The target was dihydroneopterin aldolase from Deinococcus, with this sequence: MTSRVVLEGLEFHARHGVYDTEAVLGARFVVDAELHYDFAGLPDDLARAVNYAAVYDAIRDEVTGRRHNLIEVLTDRIARRLLCDQPTLERVVVRVHKPFAPLPGVFRDVYAELELRQDTARA

The starting design was a 69-residue minibinder: GPKDNIPAAKLKKLTPVLQKTIKQTAEAGLDPEEVQRQKELLKAGKYKEAFAAIKAHAEEYERMINARQ

The two are predicted to dock like this:
Amino acid sequence: MTSRVVLEGLEFHARHGVYDTEAVLGARFVVDAELHYDFAGLPDDLARAVNYAAVYDAIRDEVTGRRHNLIEVLTDRIARRLLCDQPTLERVVVRVHKPFAPLPGVFRDVYAELELRQDTARA
Amino acid sequence: GPKDNIPAAKLKKLTPVLQKTIKQTAEAGLDPEEVQRQKELLKAGKYKEAFAAIKAHAEEYERMINARQ
């Protein structure tokens, strides 16, 4: 049994995708990050908690940095980065949403989701 | 870097990207008259003109998103 903090609905403009028009126009991407670590009974001490500001900055850097063809790859890189930066984390669940993916039809959302544990991410 | 000079024939094939970009700026409430103009340009087969208009509007949308940060 574990506890979590969730950063939900982080919006960025970025250019991920396989098409030349995506590379020029960009789109809104949304990231959710579930930060799983045991904080039940944790003392009120900033040094023992996961640093949410650092998590946000890491996510922003990954999303707005190198362009990727696939949101699956971006999702994987974010998850691995968070576990690397925050060794206190036991696992993360990362979702990268591309609600304006260039698919025909009407839909609410498209996203990739990855759950990654700290012991698996340590390569 | 991103390609800025995309031929009209390729833009025609990539209309779903153009349409989703228009939908995105429309849902944000960004200049509805310009959104309608872009839709009309695509309907008329004026793909280069549509792309240029959509690109300029998408740059405004990018600034809006970044200003929220």

The site had three parts. On the target, a short helix and the residue before it, Tyr19 to Leu25, presented both acidic and nonpolar side chains. A hydrophobic loop supplied Phe100, Pro102 and Phe107, and neighboring strands carried Glu11, Phe12, His13 and Arg28. The binder's N-terminal loop and first helix lay along the short helix and the hydrophobic loop, while its third helix ran from the target's Val24 and Leu25 to the strands. All structures and binding outcomes described here are computer predictions, not measurements.

The D4L/Q69Y variant came out far behind the starting design in the prediction. The binder's Gln69 had hydrogen-bonded to the target's Tyr56 and the backbone of Glu11, whereas tyrosine only grazed Tyr56. Position 4 skimmed the target's Val24 with either side chain, and the binder's Val17 lost contact with the target's Glu22. The missing hydrogen bonds were a plausible cause, although the two mutations were not separated.

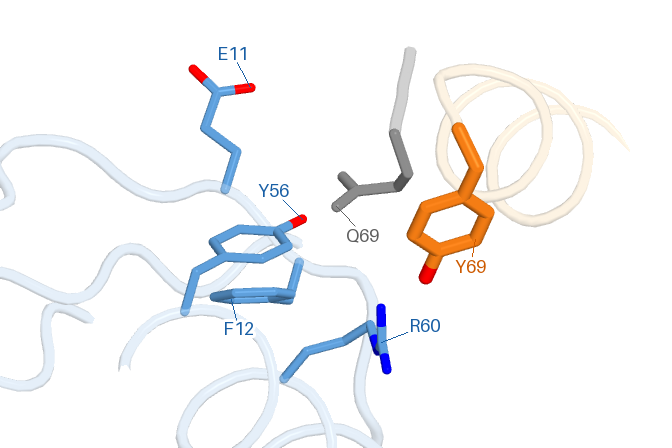
Q69Y near the target's Glu11, Phe12, Tyr56 and Arg60, with the old side chain gray, the new one orange and target residues blue. Here and below, any dashes link polar atoms that lie close in one sampled model; some don't hold up in repeat predictions, and the text doesn't count them.

P2Y/A58W was predicted to impair binding severely, and the variant could not be placed reliably on the target. The binder's Pro2 had made no lasting contact, while Ala58, in the third helix, had just reached the target's His13 and Leu25. Tryptophan may have been too large for that gap.

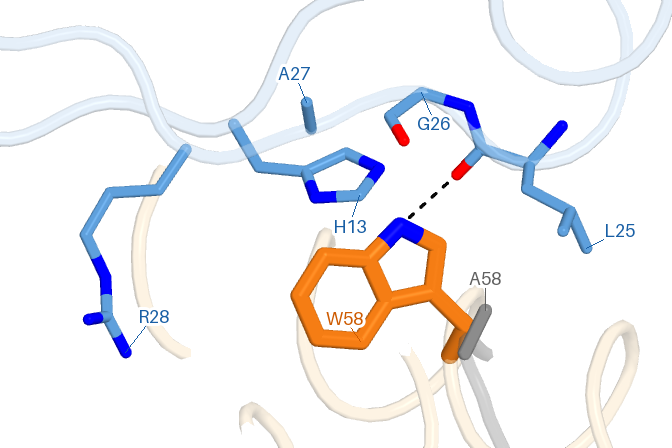
A58W with the target's His13, Leu25 and Arg28.

With A58T/R68E, the prediction fell well behind the starting design. The binder's Thr58 rested against the target's Leu25, but Glu68 abandoned the salt bridge that arginine had made with the target's Glu11. The binder's Tyr61 also lost its packing against the target's Arg28. Replacing a positive charge with a negative one opposite a glutamate probably contributed.

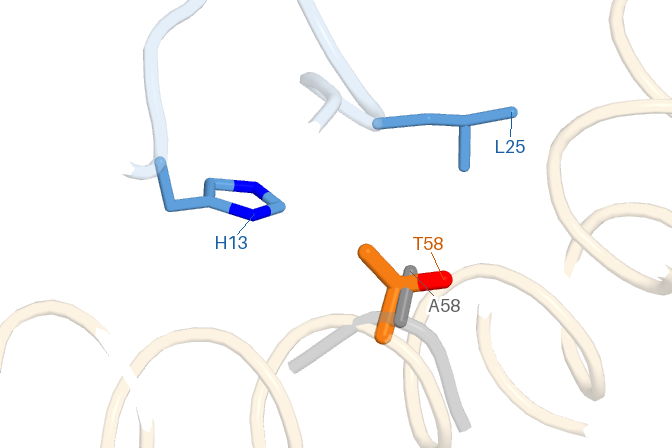
A58T beside the target's His13 and Leu25.

P16K/R68Y also came out far behind in the prediction, with no dependable binding arrangement. In the starting design, the binder's Pro16 had lain against the target's Pro102. Lysine brought a charge to this nonpolar contact, and tyrosine could not replace the charge of the binder's Arg68 opposite the target's Glu11. Either could have been costly.

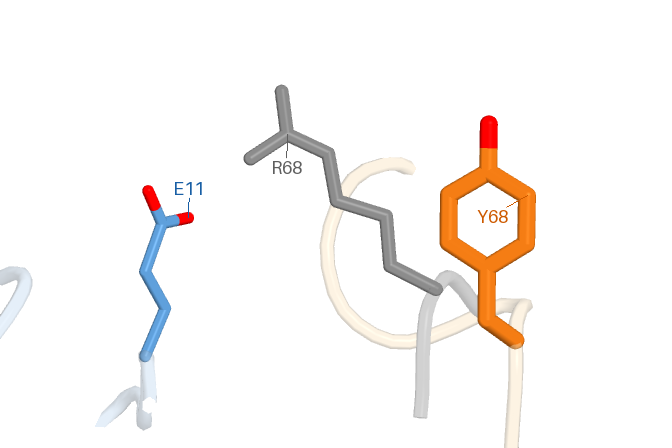
R68Y and the target's Glu11, with the variant overlaid on the earlier design's pose.

K3L/F51H was predicted to improve binding and became the best design so far. In the binder's N-terminal loop, Lys3 had only brushed the target's Asp20 and Val24, but leucine packed against both. In the third helix, His51 kept the phenylalanine's contacts with the target's Val24 and Leu25 while giving up Thr21. Added nonpolar packing by the leucine may explain the gain, though neither mutation was tested alone. Both were carried forward.

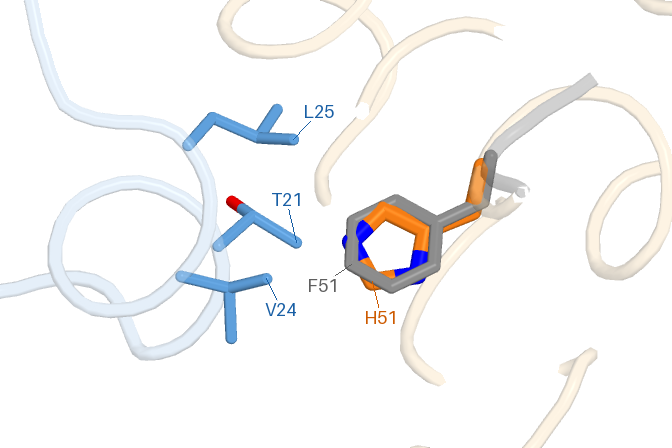
F51H facing the target's Thr21, Val24 and Leu25.

V17M/R68E came out far behind this new best design in the prediction, and its position on the target was uncertain. The binder's Val17 had fitted among the target's Tyr19, Thr21, Glu22 and Pro102, a space that may not accommodate the longer methionine. Glu68 again put a negative charge where the binder had paired with the target's Glu11.

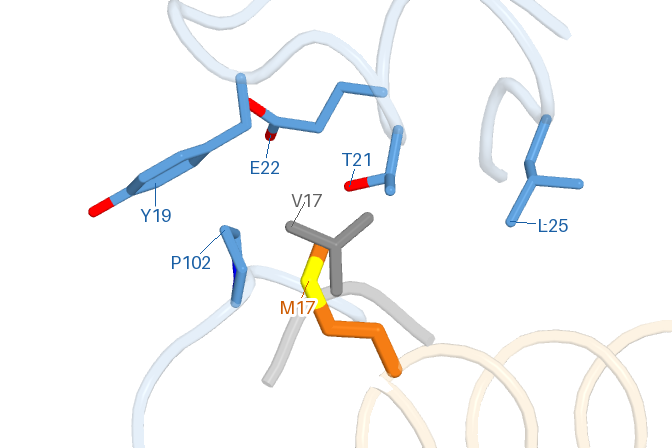
V17M among the target's Tyr19, Thr21, Glu22, Leu25 and Pro102.

Predicted binding was greatly impaired by E62Q/R68D, which yielded no trustworthy model of the complex. The third helix had made two salt bridges, from its Glu62 to the target's Arg15 and from its Arg68 to the target's Glu11. Neutralizing one binder charge and reversing the other presumably removed both attractions.

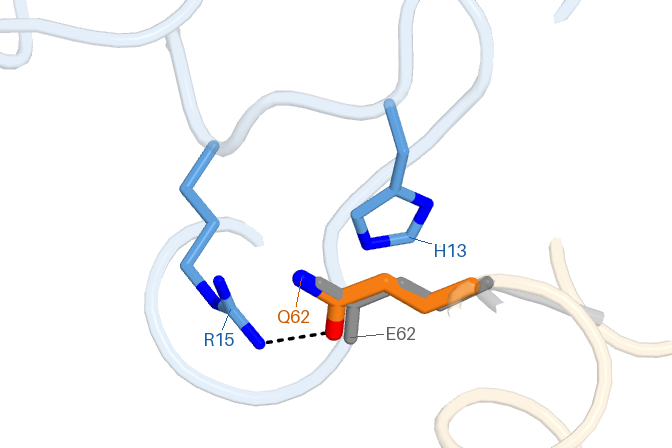
E62Q near the target's His13 and Arg15.

V17I/R68K finished far behind the best design so far in the prediction. The binder's Lys68 preserved the salt bridge to the target's Glu11. Ile17, however, touched only Tyr19 and Pro102 of the valine's four target partners. The binder's Pro16 also parted from the target's Pro102, and its Lys20 from the target's Phe100. One extra methyl group may have displaced the first helix, although a cost from Lys68 could not be excluded.

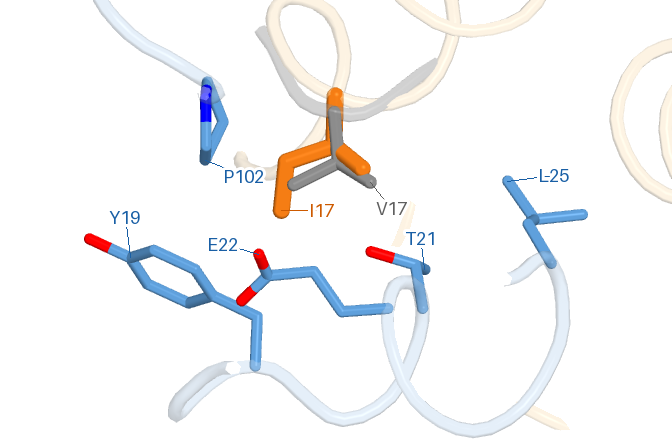
V17I with the target's Tyr19, Thr21, Glu22 and Pro102.

For Y61E/E62D, the prediction was a large impairment of binding, without a credible docked structure. The binder's Tyr61 had packed against the target's His13 and Arg28 and hydrogen-bonded to the latter. Glutamate lacked that aromatic surface, and the shorter Asp62 may have reached the target's Arg15 less easily. Acidic side chains alone were apparently insufficient beside these arginines.

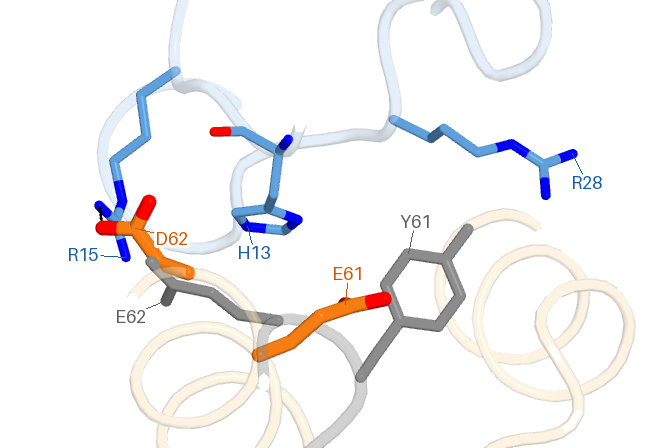
Y61E/E62D opposite the target's His13, Arg15 and Arg28.

P16L/K55N came out behind in the prediction. The binder's Leu16 reached the target's Pro104 as well as Pro102, and its Lys13 gained a contact with the target's Tyr19. Asn55, shorter than lysine, kept the target's Leu25 but lost Val24. The binder's Leu3 lost the target's Asp20 and Val24, and its Ile6 lost Asp20, suggesting that the new packing came at the expense of the N-terminal loop.

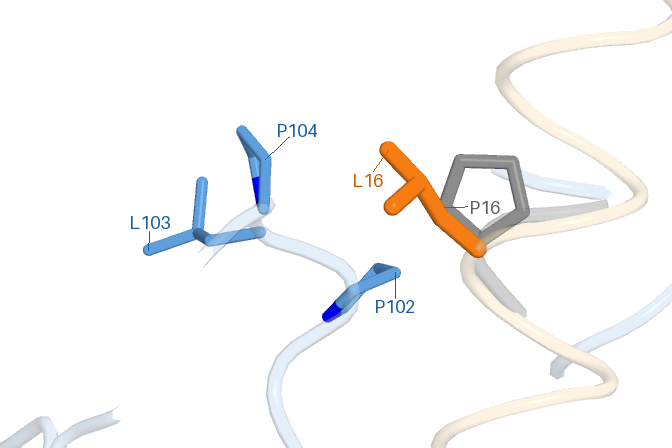
P16L against the target's Pro102, Leu103 and Pro104.

D31N left predicted binding essentially unchanged and was not retained. This binder loop position made no persistent target contact as either aspartate or asparagine, which probably explains why its charge mattered little.

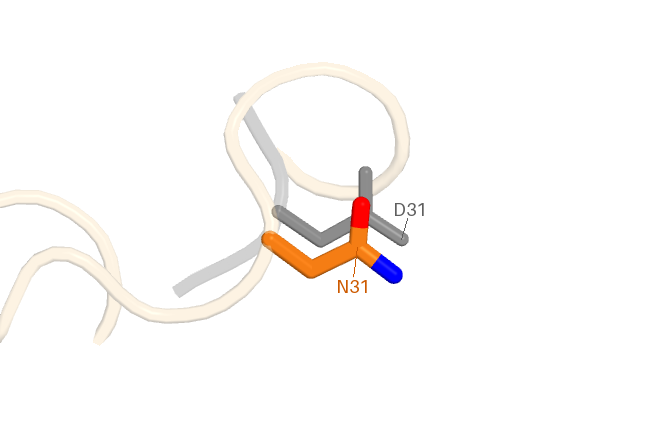
D31N, with no target residue near enough to be drawn.

L14K/I54V was predicted to impair binding heavily. The binder's Lys14 still lay against the target's Tyr19 and Thr21, and Val54 still met the target's Leu25. Only the contact between the binder's Ile6 and the target's Asp20 disappeared, so the contacts did not explain so large a decline.

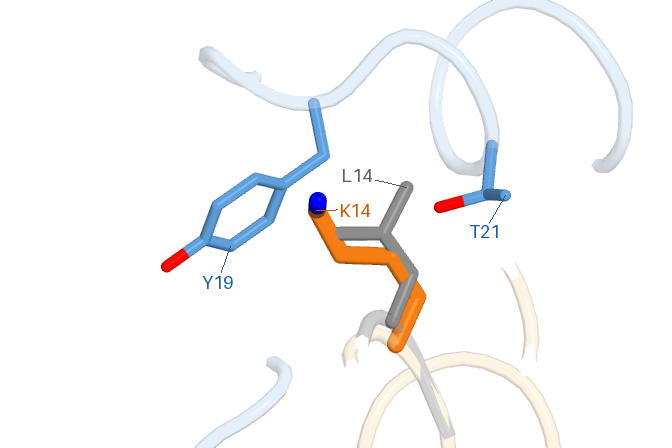
L14K beside the target's Tyr19 and Thr21.

The prediction put V17I/I54M far behind the best design so far. As before, the binder's Ile17 lost the target's Thr21 and Glu22, and its Pro16 lost the target's Pro102. The recurrence with a different second mutation pointed to a poor fit for isoleucine. Around the target's Leu25, the binder's Met54 made only a glancing contact and Lys55 withdrew, while Ala58 began to pack. The binder's Leu18 also gained the target's Thr21, but these additions evidently did not compensate.

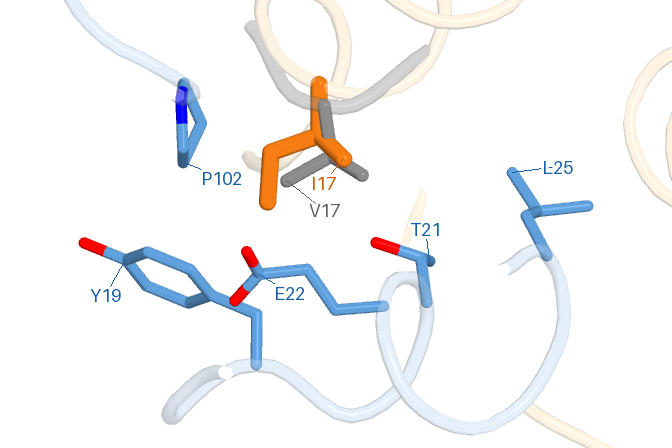
V17I surrounded by the target's Tyr19, Thr21, Glu22, Leu25 and Pro102.

K20Q/T25F came out ahead in the prediction and became the best design so far. Like the lysine, the binder's Gln20 packed against the target's Phe100 and Phe107, but its hydrogen bond went to the backbone of Leu103 instead of Gly105. A neutral amide may suit this hydrophobic loop better than a charge. Binder position 25 had no sustained target contact before or after, although Ala58 now packed against the target's Leu25. An indirect effect of Phe25 remained possible, and both mutations were kept.

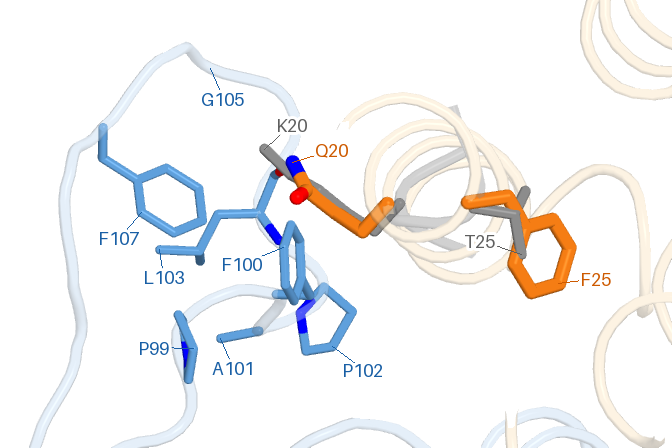
K20Q/T25F with the target loop containing Phe100, Leu103, Gly105 and Phe107.

P16Y/V17N was predicted to impair binding sharply. The binder's Tyr16 spread across the target's Pro102, Leu103 and Pro104. Asn17 hydrogen-bonded to the target's Thr21 and the backbone of Glu22, but surrendered the valine's packing on Tyr19, Glu22 and Pro102. As in the Leu16 variant, the binder's Lys13 gained the target's Tyr19, while Leu3 and Ile6 lost contacts with the target's short helix. A bulky residue at position 16 may therefore shift the binder unfavorably.

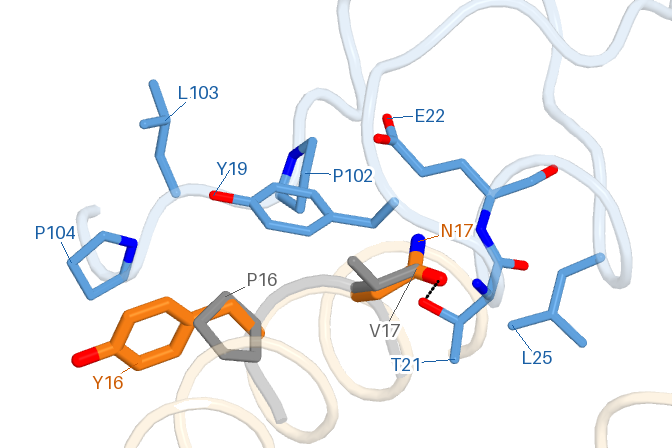
P16Y/V17N near the target's Tyr19, Thr21, Glu22 and Pro102 to Pro104.

L14E came out ahead in the prediction and was kept. The binder's Glu14 retained the leucine's packing on the target's Tyr19 and Thr21, and added hydrogen bonds to Thr21 and to the backbone of Asp20 and Thr21. These residues begin the target's short helix, where exposed backbone NH groups can bind a carboxylate, something neither leucine nor lysine offers. This apparently outweighed the nearby like charge of Asp20. The binder's Leu18 also gained the target's Thr21, while its His51 lost the target's Val24.

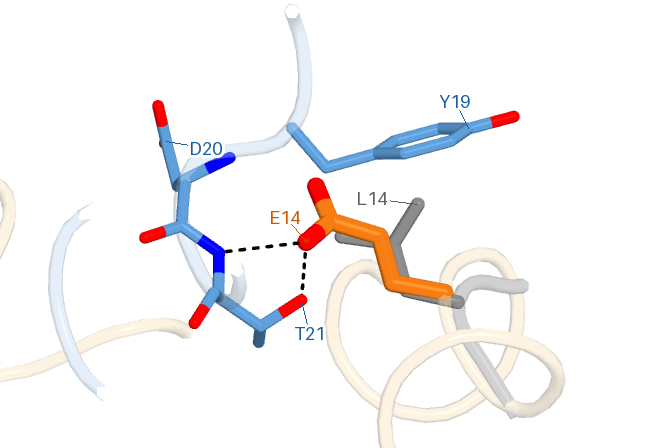
L14E with the target's Tyr19, Asp20 and Thr21.

The best design overall carried K3L/L14E/K20Q/T25F/F51H. It came out far ahead of the starting design in the prediction, with a confidently modelled interface: GPLDNIPAAKLKKETPVLQQTIKQFAEAGLDPEEVQRQKELLKAGKYKEAHAAIKAHAEEYERMINARQ

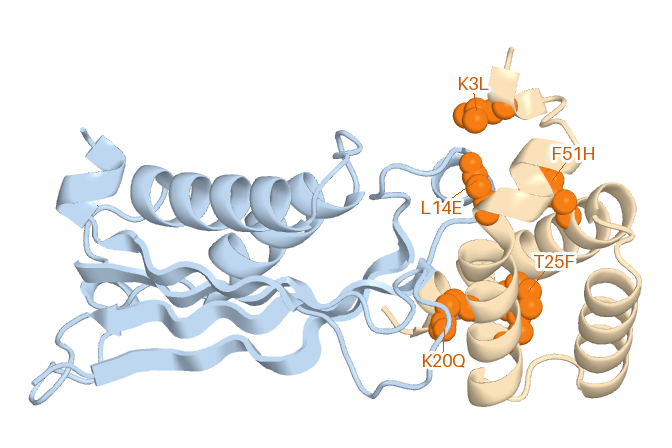
The final complex, with the target pale blue, the binder pale orange and the mutated side chains as orange spheres.

Along the target's short helix, the predictions favored glutamate at binder position 14, the only gain traced to a single mutation. They also favored nonpolar packing from the binder's Leu3 and Ile6, with Lys10 paired to the target's Asp20 and Ile54, Lys55 and a small residue at 58 around the target's Leu25. At the hydrophobic loop, they favored compact Pro16 and Val17 against the target's Pro102, and Gln20 against its phenylalanines. At the strands, the favored binder kept aromatic Tyr61 on the target's His13 and Arg28, acidic Glu62 opposite Arg15, basic Arg68 opposite Glu11, and the hydrogen-bonding amide of Gln69.

The predictions argued against enlarging binder positions 16, 17 or 58, making position 17 polar, or disturbing the third helix's salt bridges and hydrogen bonds. Because those changes were made in pairs, their individual costs remained inferences.